The target is a pyridoxamine 5'-phosphate oxidase family protein from candidate-phyla bacteria.

Target sequence: MKTKIEILEFIKRHQVCVLATSSKTGKPEAAAIEFAETDNFELIFDTFSTYRKYPNLKANPNVAVVIGWEDATVQYEGVATEVDGEEMEELKNIFVKKNPGASKFFDIPETRYFKVTPEWLRYRDYSTTPETLIELTEF

Starting minibinder sequence: VKDDYREQALAALEADAAAQSPEMLEKAQRVAAEARRTGFLKEEFAKLDRSDPDFEAKLFDLRGDLILFFYERLGPEMQGDAFR

Predicted complex (target, then binder):
């Protein structure tokens, strides 16, 4: 659909997002990360298994994401799953195409890859009158 | 001075090490001193331009190079998430 295509193009124009994770006790933690997306609004990112977000994601896979914070923004909620094997290689290729520098971490044993499956997304564009507001629950 | 992203990144990596232990801080300080002495990435960071539409992507890429520089010297012992 045209509106989903426009939202996806907005997401594609951003290389950095804010990812919020929760510890096993429910403490929220957030960080700016590089990411990529699939045509089905899935997100991919890497992190080190020694970084705080890794144990958070293993204990609680629910995440929130913000993409864009100037004229428009996406609020995104989903479930993060660590990927391996063939799926990891496919998503890793997508990630490095958008973020070529990610290849520097390919050979580091602590590098782990996650796919976020979307559950809810809200797009707001403040540059229009009235504002554009679109919510998606199907992807 | 205030826009010295390279020094900001080195200081952030040292701060992550300090939060971990005094021993890790000492090791990270030696790695940072090596980067400062050799000018590692000095020119690359100096080329960053806030008006560049790719500024954030380039900044994150250079920060990644510093993370790798520390990892190569300290290995998995160092924890933190200053930029990731």

All structures and binding outcomes here are computed predictions, not assay measurements.

For the Leu68→Gln mutant, binding to the target is predicted to deteriorate. In the starting design, Leu68 on binder helix 4 rests against target Ile108. The mutant has no reliable pose, but a polar amide plausibly suits that hydrophobic neighbour less well. Leucine stays.

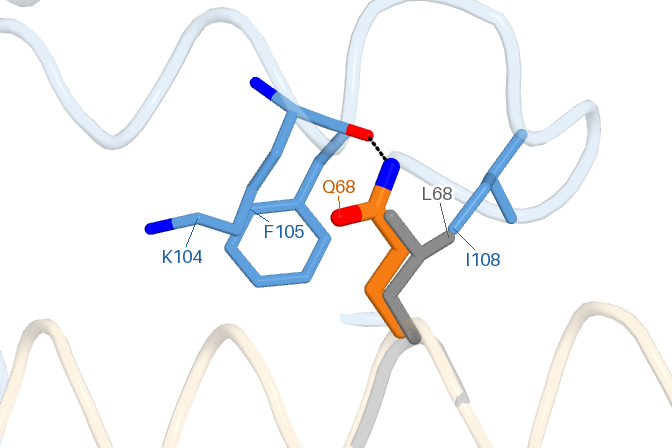
Leu68→Gln near target Lys104, Phe105 and Ile108, with the old side chain gray, the new one orange and target residues blue. The close-ups each come from a single predicted structure, whose polar contacts are dashed; the description keeps to bonds found in a majority of the models.

If the binder takes Leu68→Ala and Tyr71→Met, it is expected to bind less strongly. Both original helix 4 residues touch target Ile108, and Tyr71 also packs and hydrogen-bonds with target Glu110. The new placement is uncertain. Alanine offers less packing surface and methionine lacks the hydroxyl, so either could be responsible. Neither is kept.

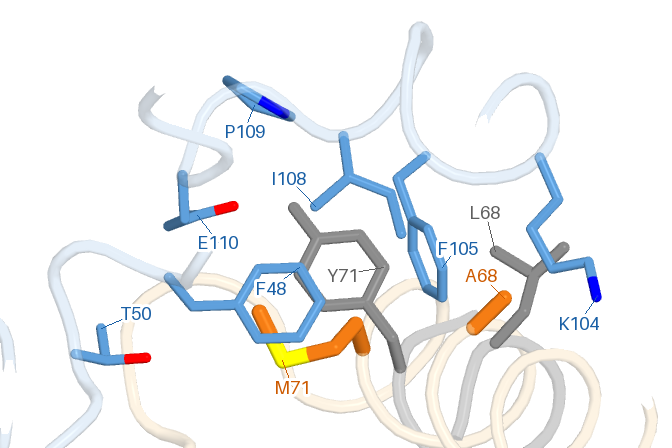
Leu68→Ala and Tyr71→Met near target Phe48, Phe105, Ile108 and Glu110.

With Glu56→Pro and Leu68→Asp, predicted binding deteriorates sharply relative to the best design so far, still the starting sequence. Binder Glu56 only grazes target Val16 and Trp69. No dependable complex emerges, but proline may disturb helix 4, while aspartate would put a charge beside target Ile108.

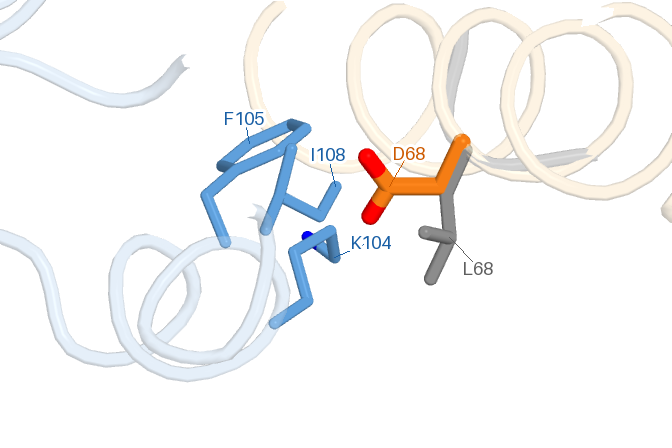
Leu68→Asp laid onto the earlier design's pose, beside target Lys104, Phe105 and Ile108.

After Glu56→Leu and Phe60→Tyr, computed affinity is about level with the best design so far. On helix 4, Leu56 turns a glancing touch on target Val16 into packing. Tyr60 retains phenylalanine's contacts with target Val16 and Glu34 but loses Ala32. The gain and loss may offset each other, and the pair is not carried forward.

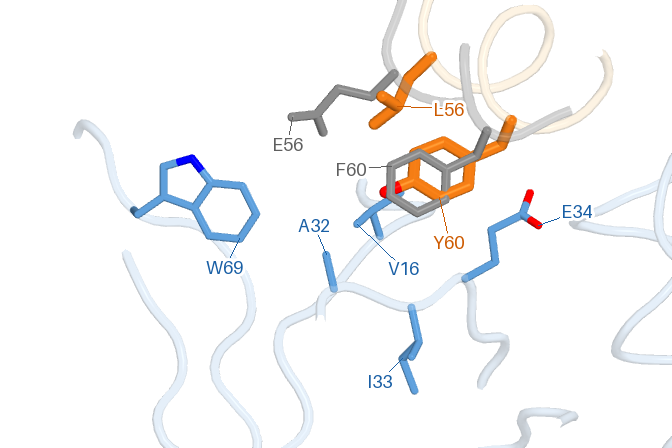
Glu56→Leu and Phe60→Tyr near target Val16, Ala32, Glu34 and Trp69.

Due to Ile67→Tyr and Gly80→Lys, the modelled interaction is undermined. Ile67 on helix 4 lies against target Phe48, while Gly80, in the binder's following loop, skims target Thr50 and Tyr51. Both replacements add bulk, though without a trustworthy pose crowding is only a guess. Both are dropped.

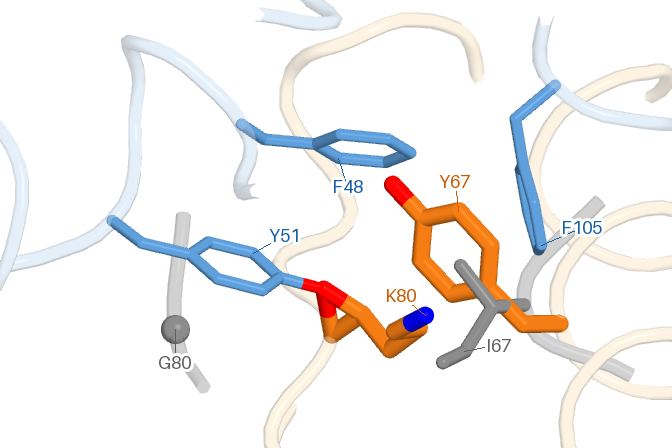
Ile67→Tyr and Gly80→Lys near target Phe48, Tyr51 and Phe105.

The substitution set Ile67→Tyr and Gly80→Met is predicted to underperform the best design so far. Again the binder cannot be placed with confidence. Uncharged methionine does not rescue the pair, so lysine's charge is unlikely to be the whole explanation. The shared tyrosine and the loss of glycine both remain suspects.

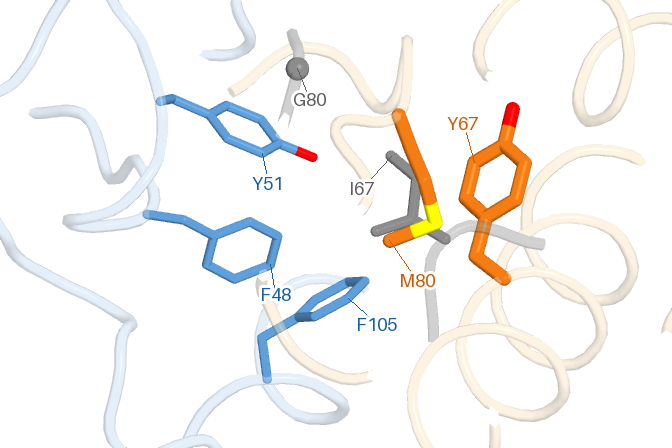
Ile67→Tyr and Gly80→Met beside target Phe48, Tyr51 and Phe105.

For the Gly64→Trp and Gly80→Tyr mutant, computed binding worsens. Gly64 on helix 4 sits just within reach of target Lys104 and Phe105. The new contacts are unresolved, but either glycine site may lack room for an aromatic ring. Both glycines stay.

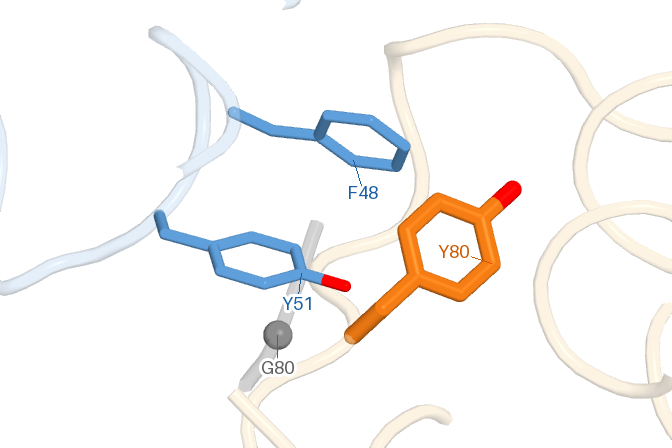
Gly80→Tyr near target Phe48 and Tyr51.

If the binder takes Phe60→Trp and Tyr71→Arg, it is predicted to bind more strongly. Trp60 keeps target Val16, Ala32 and Glu34, and its larger ring also reaches Ile33. Arg71 still leans on target Ile108 and replaces the hydrogen bond to Glu110 with a salt bridge. Elsewhere, binder Leu68 gains packing with target Phe105, and the backbone of binder Met78 hydrogen-bonds to target Thr50. Broader coverage of the target's strands and charge pairing may both contribute. This becomes the best design so far.

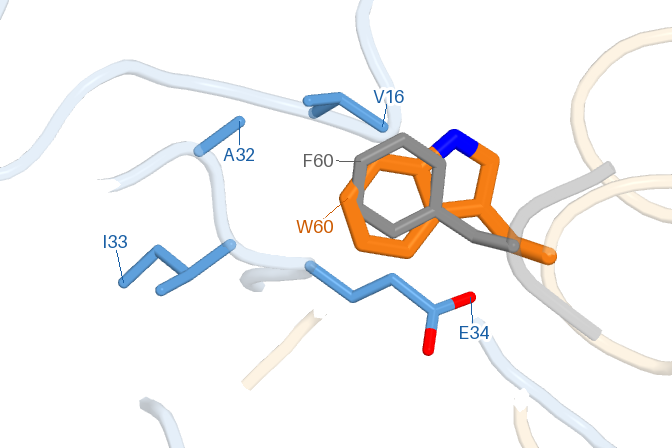
Phe60→Trp with target Val16, Ala32, Ile33 and Glu34.

With Ala57→Leu, modelled binding is essentially unchanged from the best design so far. There, Ala57 on helix 4 makes a backbone hydrogen bond to target Gln15, whereas leucine packs against that residue instead. The trade appears even, and alanine stays.

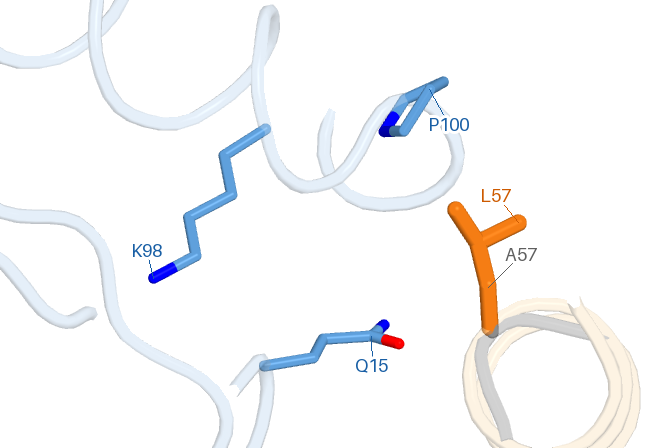
Ala57→Leu near target Gln15, Lys98 and Pro100.

After Arg30→Glu, the binder shows a predicted gain in affinity. Neither residue at this helix 2 position has a lasting contact with the target. Binder Met78 newly packs against target Tyr51, but the contacts do not explain how the charge reversal helps. Glu30 is carried forward with Trp60 and Arg71.

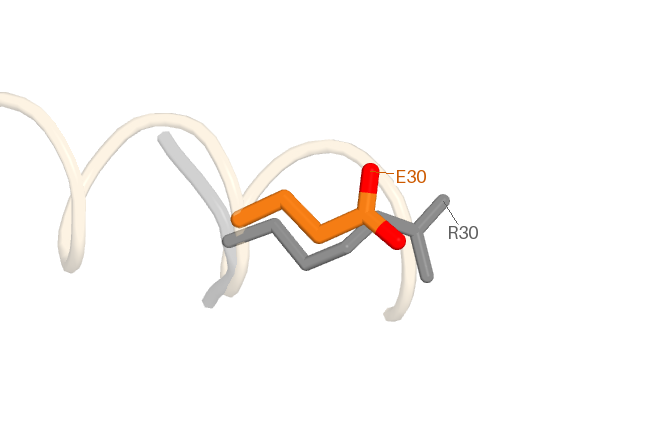
Arg30→Glu, with no target residue close enough to draw.

Due to Glu56→Asp and Gly80→Asp, the computed interaction is severely undermined. In the best design so far, Glu56 packs against target Val16, and Gly80 shares a backbone-to-backbone hydrogen bond with target Arg52. The shorter Asp56 merely brushes target Gln15, while Asp80 trades the hydrogen bond for contact with target Tyr51. Binder Pro76 and Gln79 gain hydrogen bonds to target Thr50, but binder Met78 loses target Thr50 and Tyr51, and binder Ile67 loses target Phe48. This suggests a costly loop rearrangement, though the shortening at position 56 may also matter. Neither is kept.

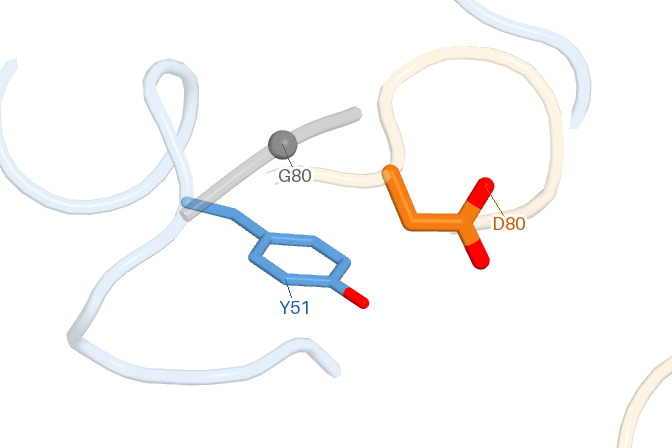
Gly80→Asp beside target Tyr51.

The substitution set Trp60→Val and Gly80→Trp falls far behind the best design so far in predicted binding. Val60 retains target Glu34 but no longer reaches Val16, Ala32 or Ile33. Trp80 exchanges the bond to target Arg52 for packing and a backbone hydrogen bond with Tyr51. Binder Pro76 and Gln79 again engage target Thr50 as Met78 lets go, and binder Asp81 stops packing against target Arg52. Reduced strand coverage and a shifted loop are both plausible causes.

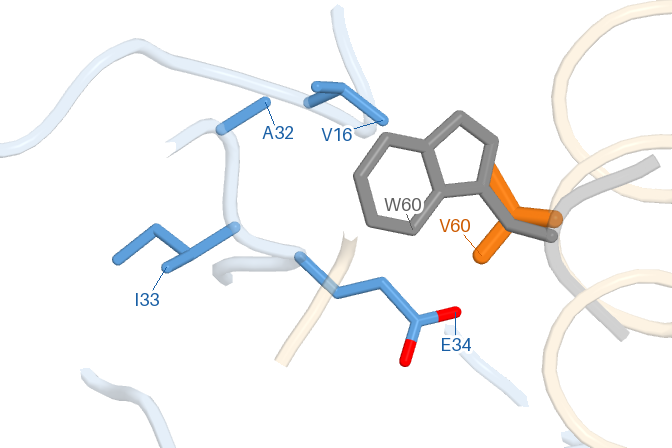
Trp60→Val with target Val16, Ala32, Ile33 and Glu34.

For the Arg6→Tyr and Ile67→Glu mutant, binding is expected to improve. Position 6, on helix 1, has no stable target contact before or after. Glu67 preserves isoleucine's contact with target Phe48 and adds packing and a hydrogen bond with Tyr51, presumably using its methylenes against the rings and its carboxylate as an acceptor. Binder Asp65 and Arg71 gain packing with target Lys104 and Phe48 respectively, and binder Arg84 adds a backbone hydrogen bond to target Thr47. Neither substitution is tested alone, and both join the best design so far.

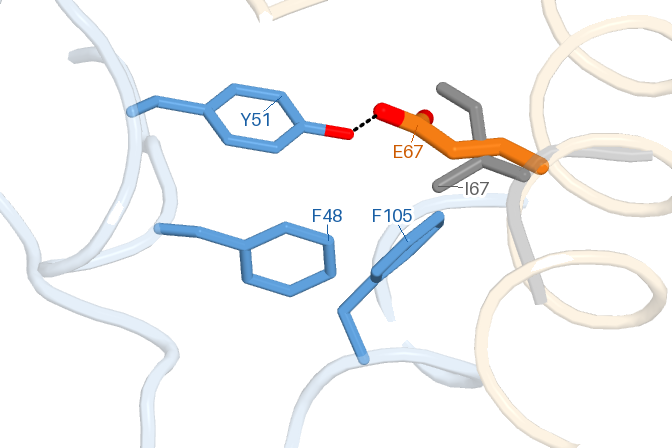
Ile67→Glu near target Phe48, Tyr51 and Phe105.

If this binder takes Asp65→Ser and Leu68→Tyr, it is predicted to bind less strongly. On helix 4, Ser65 offers target Lys104 a hydrogen bond in place of aspartate's salt bridge and packing. Tyr68 touches target Lys104, Phe105 and Ile108, just as leucine does. Binder Ala57 gains packing with target Gln15, but binder Trp60 and Met78 lose target Ile33 and Tyr51 respectively, and binder Asp61 loses its backbone bond to Lys104. The missing charge or the bulkier ring may unsettle the fit, and both substitutions are dropped.

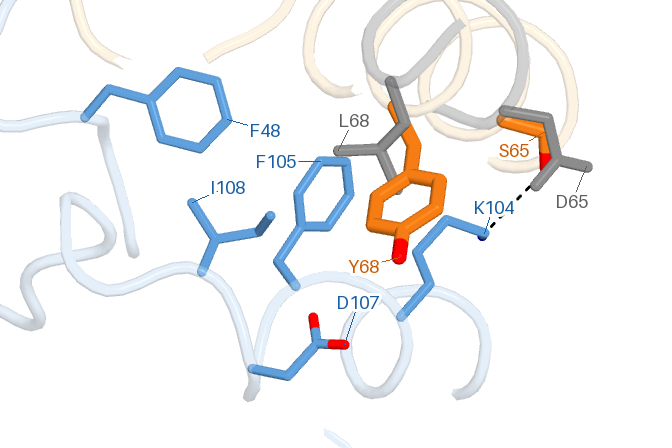
Asp65→Ser and Leu68→Tyr near target Lys104, Phe105 and Ile108.

With Asp61→Asn, computed binding stays about the same as in the best design so far. This helix 4 position keeps its backbone hydrogen bond to target Lys104, while its salt bridge becomes a hydrogen bond. A neutral partner seems sufficient, perhaps because binder Asp65 still supplies a negative charge. Asp61 is retained.

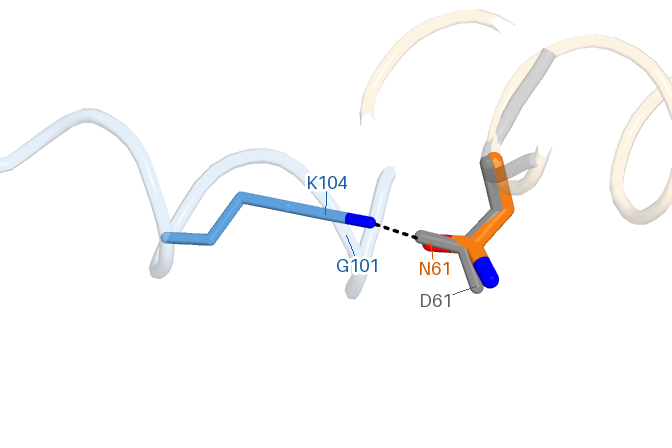
Asp61→Asn beside target Gly101 and Lys104.

After Asp61→Thr and Arg84→Phe, the binder shows a large loss in predicted affinity. Arg84, at the end of the binder's loop, forms a salt bridge with target Asp46, makes backbone hydrogen bonds to target Thr47 and Lys53, and nestles against target Thr47, Phe48, Tyr51 and Phe105. The mutant yields no reliable pose. Phenylalanine cannot replace that salt bridge, and β-branched threonine may suit the helix or target Lys104 poorly. Neither is kept.

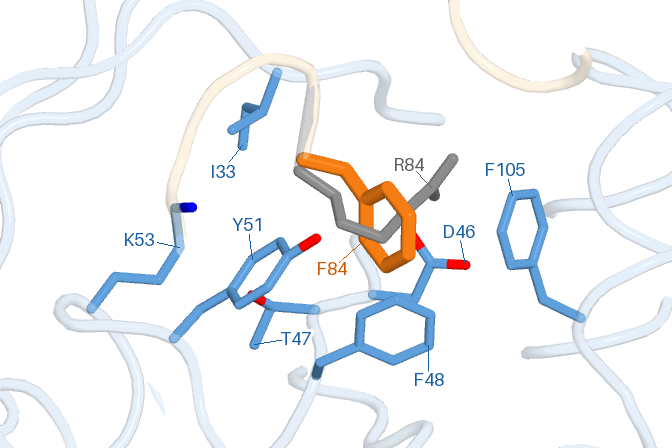
Arg84→Phe among target Asp46, Thr47, Phe48, Tyr51, Lys53 and Phe105.

The best design overall carries Arg6→Tyr, Arg30→Glu, Phe60→Trp, Ile67→Glu and Tyr71→Arg. It is predicted to bind far better than the start, with a confidently modelled interface.

Final sequence: VKDDYYEQALAALEADAAAQSPEMLEKAQEVAAEARRTGFLKEEFAKLDRSDPDFEAKLWDLRGDLELFFRERLGPEMQGDAFR

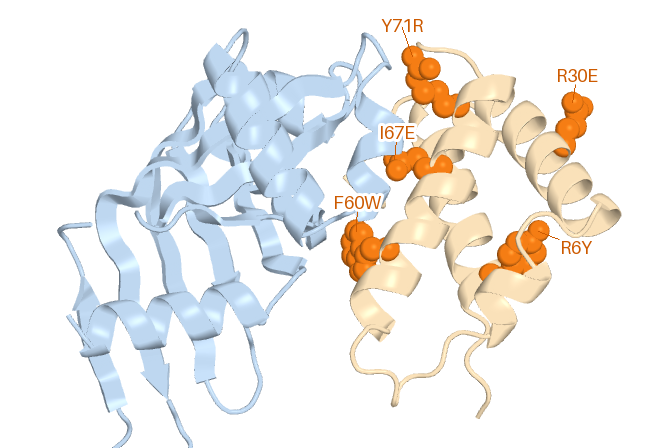
The whole final complex, with the target pale blue, the binder pale orange and side chains that differ from the start as orange spheres.

The predictions favor a binder that engages this target through helix 4 and the following loop. Along the helix, they favor a large aromatic at 60 over target Val16 and Ala32 to Glu34, glutamate at 67 beside target Phe48 and Tyr51, leucine at 68 against target Phe105 and Ile108, and arginine at 71 opposite target Glu110. Aspartates at 61 and 65 pair with target Lys104, with asparagine tolerated at 61. In the loop, the favored design keeps Met78 against target Thr50 and Tyr51, Gly80 and Asp81 with target Arg52, and Arg84 with target Asp46. Away from the interface, glutamate at 30 helps for unclear reasons.

The clearest thing to avoid is a polar replacement for Leu68. On the less direct evidence of paired substitutions, the predictions also disfavor any side chain tried at 80, a small residue at 60, bulky rings at 64 or 67, and removing the charge at 65 or 84.